Client: A glutamine on one helix of my target, a bacterial HTH arsR-type domain-containing protein, meets both CDR1 and CDR2 of my nanobody.

The target is: MKEFLRVMKALSDPTRVKILKILERRSMCVCELQTALGSAQSTTSKHLKILEDAGLAASHKDGLWVNYTLADGRQSAYAASILGNLRHWLNDEGEIGDLLEDIERIDRYEILNKN

The starting binder is: EVQLVESGGGVVQPGGSLRLSCAASGFTFSDESMYWYRQAAGIERELIASIDYDGSPYYVDSVKGRFTISRDNSENTMYLQMNSLRAEDTGLYYCATIYFSRGRAEAVWGQGTLVTVSS

In silico complex, binder last:
């Protein structure tokens, strides 16, 4: 019961759903996600921790950057099932399509050059 | 108005030390990552160190072990302690951040502080 609810509670937020849909497309650092979502670094990092604790996202240090990806599903059978199904859900939502188009232009090395 | 102001640059011999400061205002400093970039003559700016909102530091290999990034949220200030300086460390040092305002993440840069390591 407890593990199941942790996964379901992690999904019960539109920002965290957006993060997962982004991570289906490509890995992202916190600054790239922050830029895509228009939110503070602390807020974005807290969402990522909730997703990571639920077994939905994973992080990997790469020099200067911590990269986030979808988790591989080994931590939780509930998370694995959700990640498998999420690939087929919400793809027709206009807001998701707009978001996925926007992230094509986001690059950690270019973010600070734009403003 | 959001502002970042660097200080602490100067002229130093190889093997020497300098401490850079970046004073921030106009945004919630404790909510944002901070970045140090450097720019040598004729080269694009390069990111050399960053520090997360929670104080976690990150470095490129060329400065790891020699430079230490830190932050003091009570003073809205980020620091870069530079030890064992080399001629290749010469350049303009910039602090930068991405801050959240009115539903948007926006970038801001300081003006830079010059570090010269003369042999």
């Amino acid at each position: 019961m407890k593990e199941f609810l942790r996964v379901m509670k992690a999904l019960s937020d539109p920002t965290r759903v957006k993060i997962l849909k982004i991570l289906e497309r490509r890995s992202m650092c916190v600054c790239e996600l922050q830029t895509a979502l228009g939110s503070a670094q602390s807020t974005t990092s807290k969402h990522l921790k909730i997703l990571e604790d639920a077994g939905l996202a994973a992080s990997h240090k790469d020099g200067l950057w911590v990269n986030y990806t979808l988790a591989d599903g080994r931590q939780s059978a509930y998370a694995a099932s959700i990640l498998g199904n999420l690939r087929h859900w919400l793809n027709d939502e206009g807001e998701i399509g707009d978001l996925l188009e926007d992230i094509e232009r986001i690059d950690r090395y270019e973010i600070l050059n734009k403003n | 108005e959001v502002q970042l102001v660097e200080s602490g640059g100067g002229v130093v011999q190889p093997g020497g030390s300098l401490r850079l400061s970046c004073a921030a205002s106009g945004f919630t400093f404790s909510d944002e990552s901070m970045y140090w970039y450097r720019q040598a003559a004729g080269i694009e700016r390069e990111l050399i160190a960053s520090i997360d909102y929670d104080g976690s530091p990150y470095y490129v290999d060329s400065v790891k072990g020699r430079f230490t990034i830190s932050r003091d949220n009570s003073e809205n200030t980020m620091y870069l302690q530079m030890n064992s300086l080399r001629a290749e460390d010469t350049g303009l040092y910039y602090c930068a951040t991405i801050y959240f305002s009115r539903g948007r993440a926006e970038a801001v840069w300081g003006q830079g502080t010059l570090v010269t390591v003369s042999s």

Consultant: That is target Gln41, counting sequentially along each chain rather than by an antibody scheme. All structures here, and the effect of each binder mutation, are predicted rather than measured.

Client: How do Y53R and Y59H together alter the interaction?

Consultant: It is predicted to be greatly diminished. In CDR2, binder Tyr53 lies against target Gln41 and Ser42, its backbone hydrogen-bonding to Gln41, while binder Tyr59 only grazes target Leu64. The candidate has no reliable placement. Losing the Tyr53 ring may be responsible, but neither mutation is isolated.

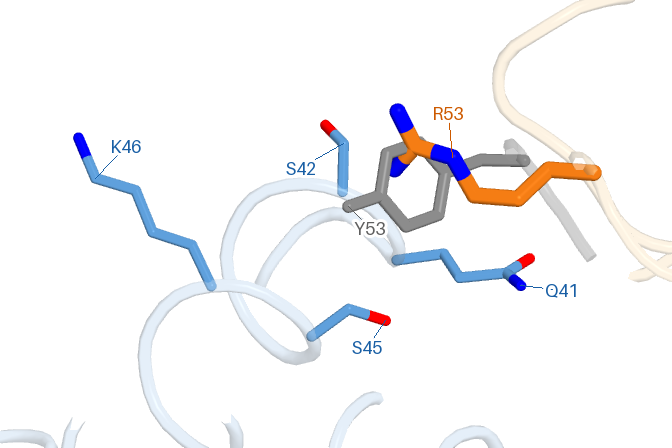
Y53R is shown with the old side chain gray, the new one orange, and target Gln41, Ser42, Ser45 and Lys46 blue. Each close-up shows one of several predicted models, with close polar atoms joined by dashes; a bond that most other predictions lack is treated as absent in the text.

Client: Could Y35E boost binding?

Consultant: No, it is expected to reduce binding. Binder Tyr35 in CDR1 rests on target Leu112, and with glutamate the complex becomes uncertain. A charge probably suits that greasy neighbour poorly.

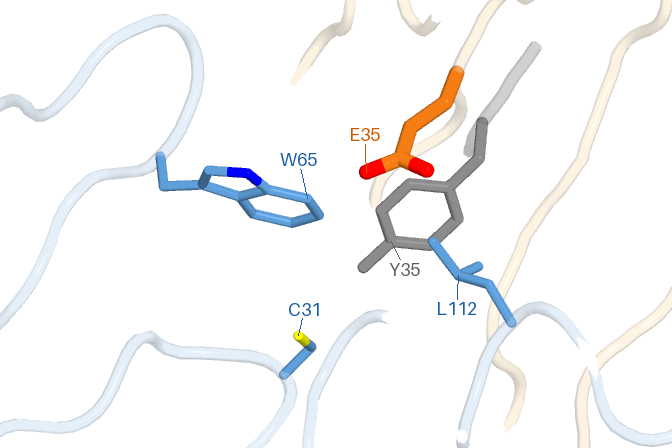
Y35E is shown with target Cys31, Trp65 and Leu112.

Client: Does D52N with I98P cost us anything?

Consultant: Yes, predicted binding falls. Binder Asp52 in CDR2 brushes target Gln41, and binder Ile98 in CDR3 sits against target Ile111 and Leu112. No dependable arrangement emerges afterwards. Proline could shrink that hydrophobic contact or strain the loop, though D52N may contribute.

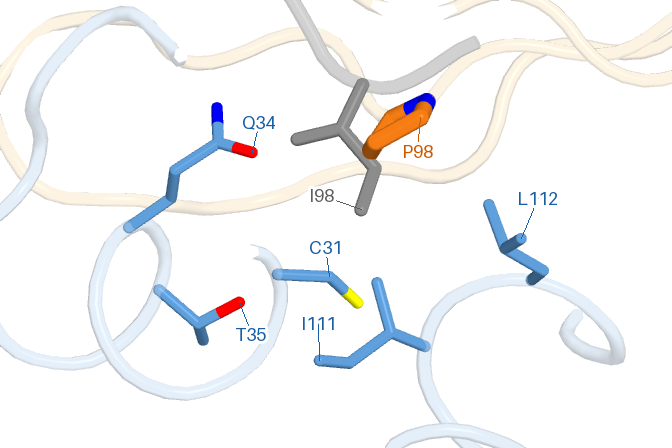
I98P is shown with target residues including Ile111 and Leu112.

Client: Is E32F worth synthesizing for tighter binding?

Consultant: No, it is predicted to bind far worse. Binder Glu32 in CDR1 touches target Ala40 and hydrogen-bonds to target Gln34 and the Gln41 backbone. Phenylalanine cannot make those bonds, which may be why the candidate lacks a convincing fit.

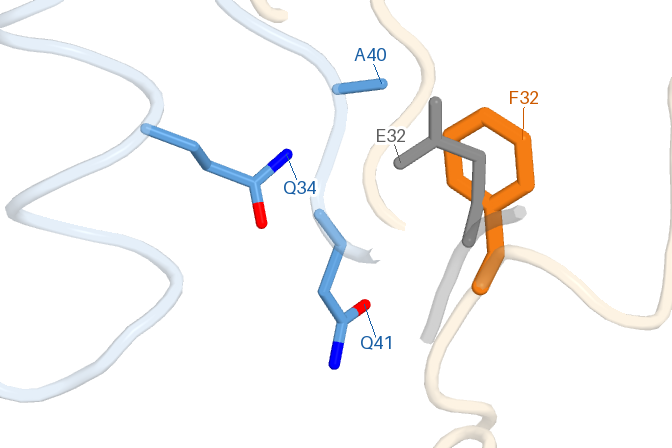
E32F is shown with target Gln34, Ala40 and Gln41.

Client: Is E32F paired with R104L favourable?

Consultant: No, it is modelled as strongly unfavourable. Binder Arg104 in CDR3 has no lasting target contact, and the placement is again unresolved. Losing the polar bonds of binder Glu32 is probably explanation enough.

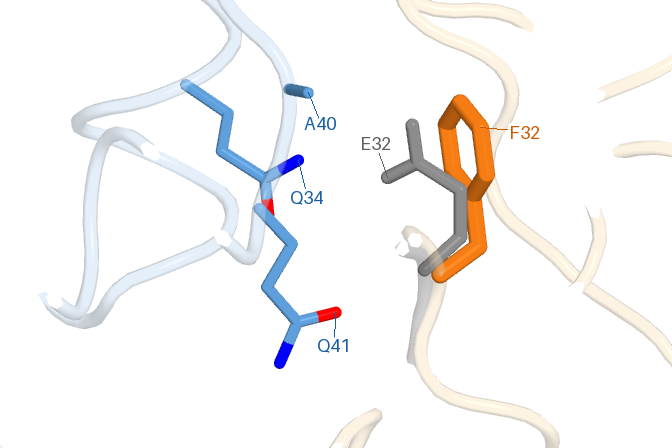
E32F, from the paired candidate, is shown with target Gln34, Ala40 and Gln41.

Client: Should S33A be avoided?

Consultant: No, it boosts predicted binding, so this candidate replaces the start as the working design. Binder Ser33 in CDR1 hardly reaches target Gln41, whereas alanine nestles against it and hydrogen-bonds to it through the backbone. Binder Asp52 now also touches and bonds to that glutamine. Removing the hydroxyl may let Gln41 settle between the loops.

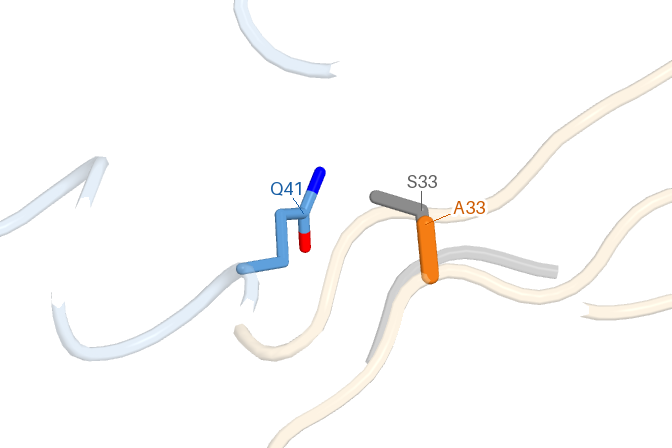
S33A is shown with target Gln41.

Client: What does Y99L do to the interaction?

Consultant: The computed interaction is enhanced, and Y99L joins the working design. Neither side chain at this CDR3 position holds a target contact, but the binder shifts. Its Tyr37 bonds to the target Leu112 backbone, its Phe100 reaches target Cys31, and its Gly103 pairs backbones with target Thr35. Some packing against target Ser39, Gln41 and Trp65 is lost. The benefit seems indirect, perhaps through loop shape.

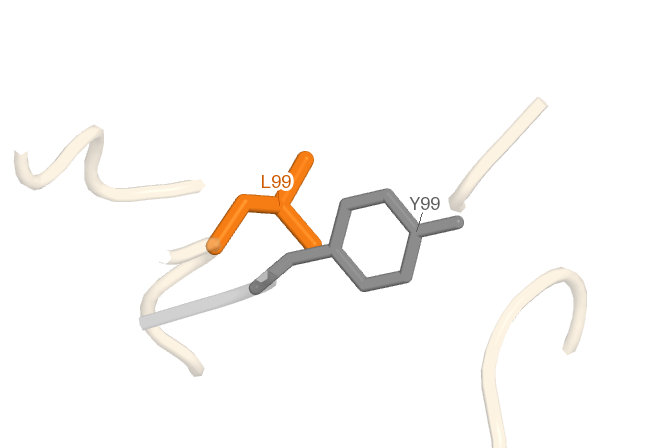
Y99L is shown, with no target residue near enough to draw.

Client: Could I98P with L99Y strengthen binding?

Consultant: No, binding is expected to weaken. Binder Pro98 keeps target Leu112 but loses Ile111, although the binder framework gains contacts with target Trp65 and Leu112. Because L99Y undoes the previous gain, proline cannot take the blame alone.

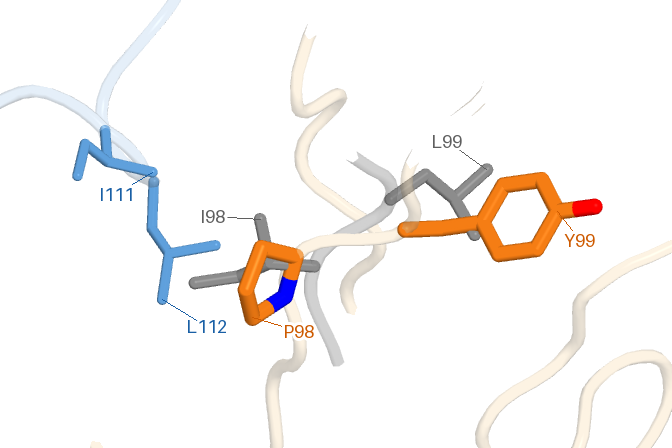
I98P and L99Y are shown with target Ile111 and Leu112.

Client: Is there a cost to Y35M?

Consultant: No, predicted binding roughly holds, and the working design keeps tyrosine. Methionine gives up the contact with target Leu112. Elsewhere, binder Arg102 bonds to the target Ala36 backbone, and binder Phe100 leaves target Cys31. The ring appears dispensable, suggesting that glutamate's earlier problem is its charge.

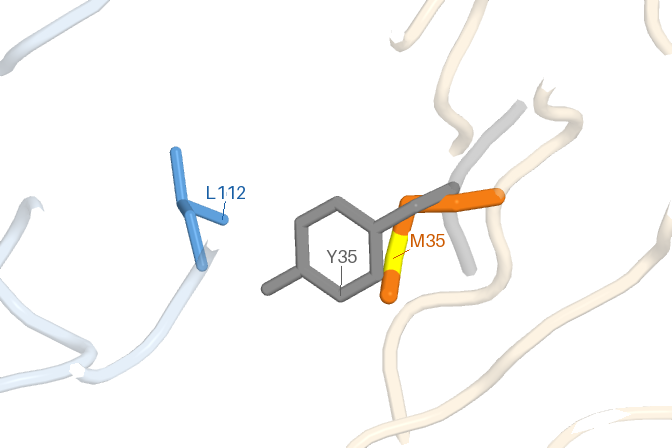
Y35M is shown with target Leu112.

Client: Is G103Q worth making for a tighter binder?

Consultant: Probably not; modelled binding looks unchanged, so glycine stays. This CDR3 position retains its backbone bond to target Thr35, and glutamine adds a bond to the target Ala36 backbone. Binder Tyr58 also meets target Gly63, yet these additions bring no clear benefit.

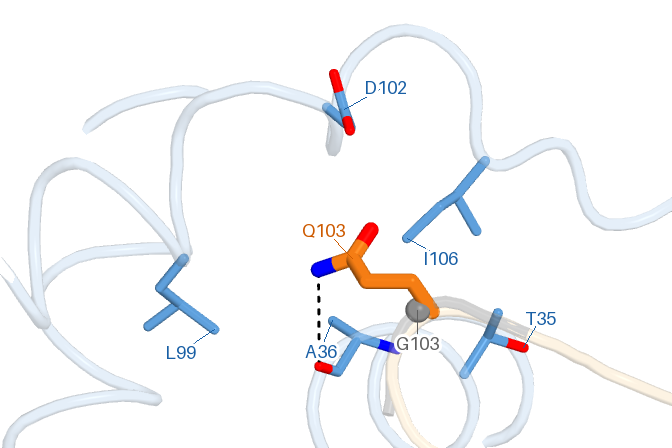
G103Q is shown with target residues including Thr35, Ala36 and Asp102.

Client: Would G103T be a favourable change?

Consultant: It is predicted to be neutral and is not carried forward. Threonine keeps the same backbone bond and leans on target Asp102, while other binder residues gain contacts with target Ala36, Gly63 and Ile111. The backbone bond, common to all three residues, may matter more than the side chain.

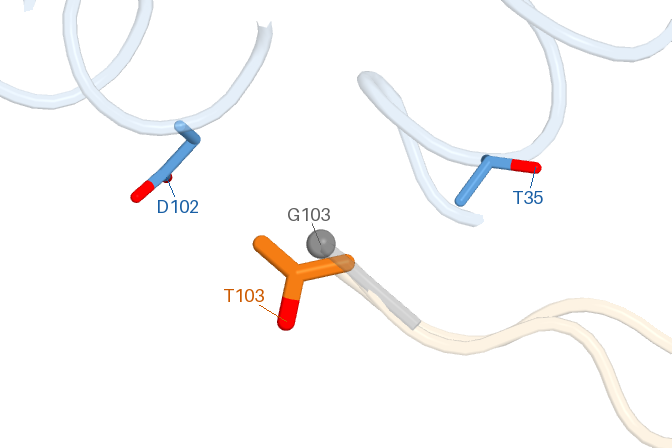
G103T is shown with target Thr35 and Asp102.

Client: Should I avoid Y35E in the current working design?

Consultant: Yes, computed binding drops sharply. The tyrosine's contact with target Leu112 gives way to an uncertain complex. Since methionine is tolerated, the likely penalty is burying a carboxylate near leucine.

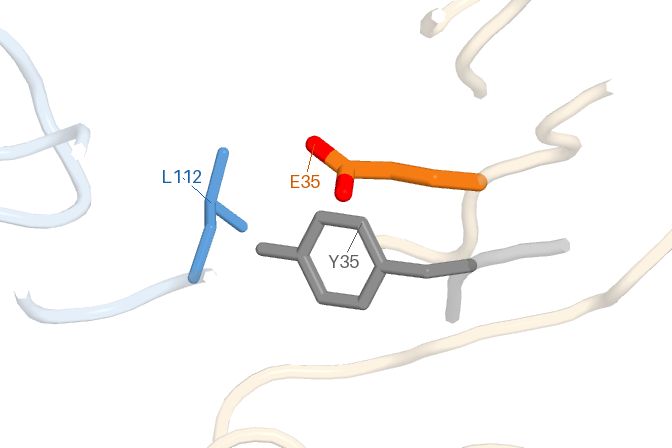
Y35E is shown with target Leu112.

Client: How does D31Y with A107W change the interaction?

Consultant: It is greatly diminished in the prediction. Binder Asp31 in CDR1 pairs backbones with target Gln41 and Ser42 and makes a further bond to Ser42. Binder Ala107 in CDR3 just skims target Lys114. The candidate cannot be placed reliably. Either large ring might crowd the interface, and tyrosine may also forfeit aspartate's bond to serine.

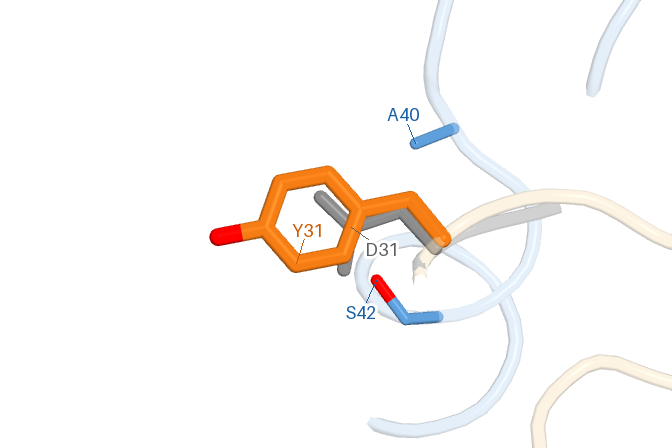
D31Y, laid onto the earlier design's pose, is shown with target Ala40 and Ser42.

Client: Could S101N with A105Y improve binding?

Consultant: No, a large reduction is predicted. In CDR3, binder Ser101 lightly touches target Thr35 and Gly38, while asparagine holds no contact. Binder Ala105 sits on target Thr35 and Ile111; tyrosine instead covers Gln34, Thr35 and Gly38 and bonds to the Ser39 backbone. Binder Glu32 and Gly103 lose their bonds to target Gln34 and Thr35, and binder Phe100 loses target Cys31. The new ring may displace its neighbours, though its effect is not isolated.

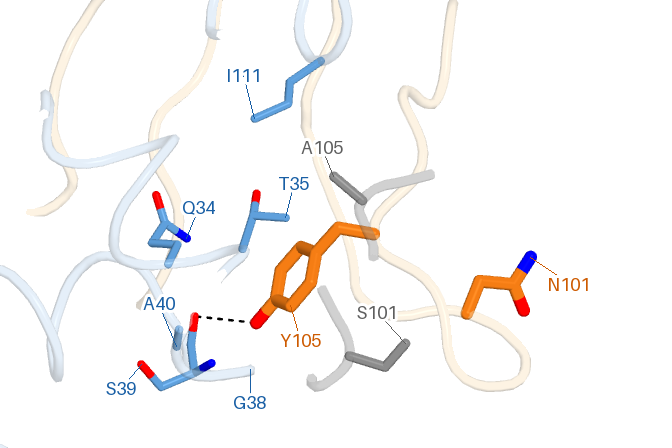
A105Y and S101N are shown with target residues including Gln34, Thr35, Gly38 and Ser39.

Client: Does R102K cost any binding?

Consultant: Yes, some predicted binding is lost. Binder Arg102 in CDR3 skirts target Thr35 through Gly38 and Glu95, whereas lysine finds no steady partner. Binder Ala33 loses its backbone bond to target Gln41, and binder Phe100 leaves target Cys31 and Gln34, despite new packing elsewhere. Arginine's reach may matter beyond its charge.

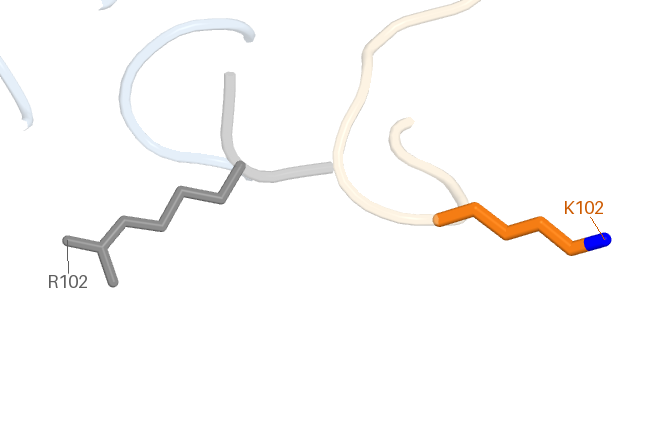
R102K is shown with the old binder laid onto the new pose and no target residue near enough to draw.

Client: Is F100Y with R104S worth synthesizing?

Consultant: Yes, it is expected to bind better, and both mutations enter the working design. Binder Tyr100 covers target Cys31, Gln34, Thr35 and Gly38 just as phenylalanine does, and binder Ser104, like arginine, only grazes Thr35. Elsewhere, binder Tyr58 gains target Gly63 and binder Ala107 gains target Lys114. The contacts do not reveal which mutation helps.

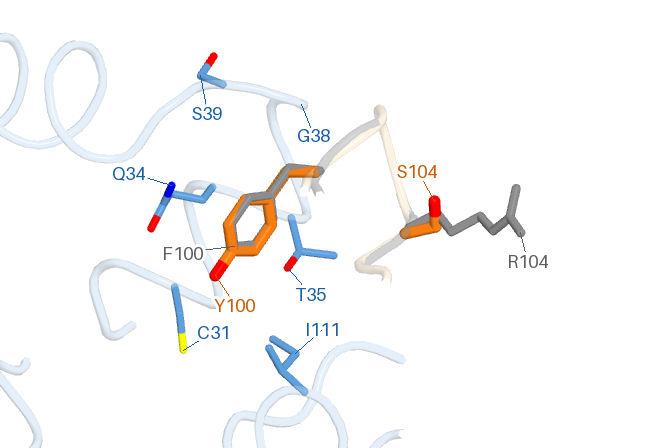
F100Y and R104S are shown with target residues including Cys31, Gln34, Thr35 and Gly38.

Client: Is Y53T with A105E favourable?

Consultant: No, the prediction is strongly unfavourable. Binder Tyr53 spans target Gln41, Ser42 and Ser45, while binder Ala105 touches target Ile111 and bonds through its backbone to Lys114. No trustworthy complex forms with the pair. Threonine may cover too little helix, or glutamate may sit badly beside isoleucine.

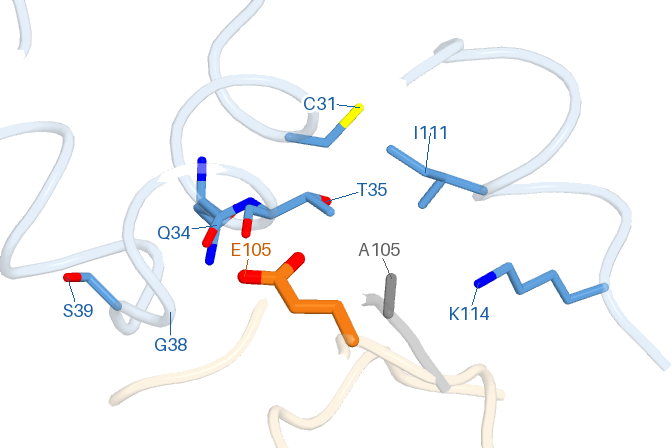
A105E, laid onto the earlier design's pose, is shown with target residues including Thr35, Ile111 and Lys114.

Client: Which candidate ranks highest overall?

Consultant: The one carrying S33A, Y99L, F100Y and R104S. It has a confidently modelled interface and is predicted to bind far better than the start.

Its sequence is: EVQLVESGGGVVQPGGSLRLSCAASGFTFSDEAMYWYRQAAGIERELIASIDYDGSPYYVDSVKGRFTISRDNSENTMYLQMNSLRAEDTGLYYCATILYSRGSAEAVWGQGTLVTVSS

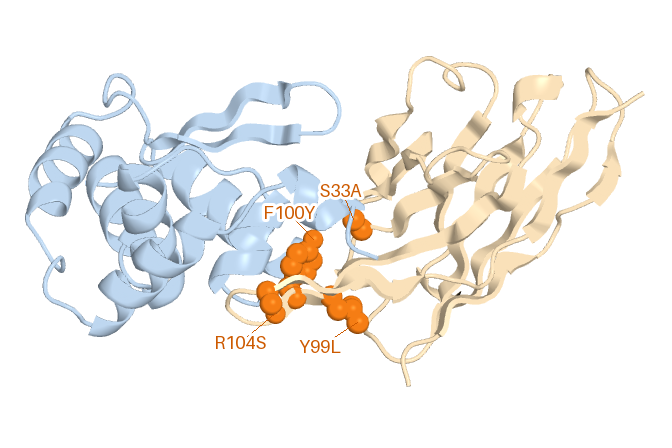
The final complex is shown with the target pale blue, the binder pale orange and side chains that differ from the start as orange spheres.

Client: What does this target want from a binder?

Consultant: Around target Gln34, Gln41 and Ser42, the predictions favour hydrogen-bond acceptors at binder Asp31, Glu32 and Asp52, with a small Ala33 and an aromatic Tyr53. Target Ile111 and Leu112 suit uncharged partners, supplied by binder Tyr35, Ile98 and Ala105.

In CDR3, they favour leucine at 99, a ring at 100 over target Cys31 to Gly38, and Arg102, which forms a salt bridge with target Glu95 in the final model. Binder position 103 offers its backbone and tolerates glycine, glutamine or threonine.

They argue against glutamate at binder position 35, phenylalanine at 32 and lysine at 102. Proline at 98, replacing Tyr53, bulk at 31, 105 or 107, and charge at 105 also look risky, though that evidence comes only from paired mutations.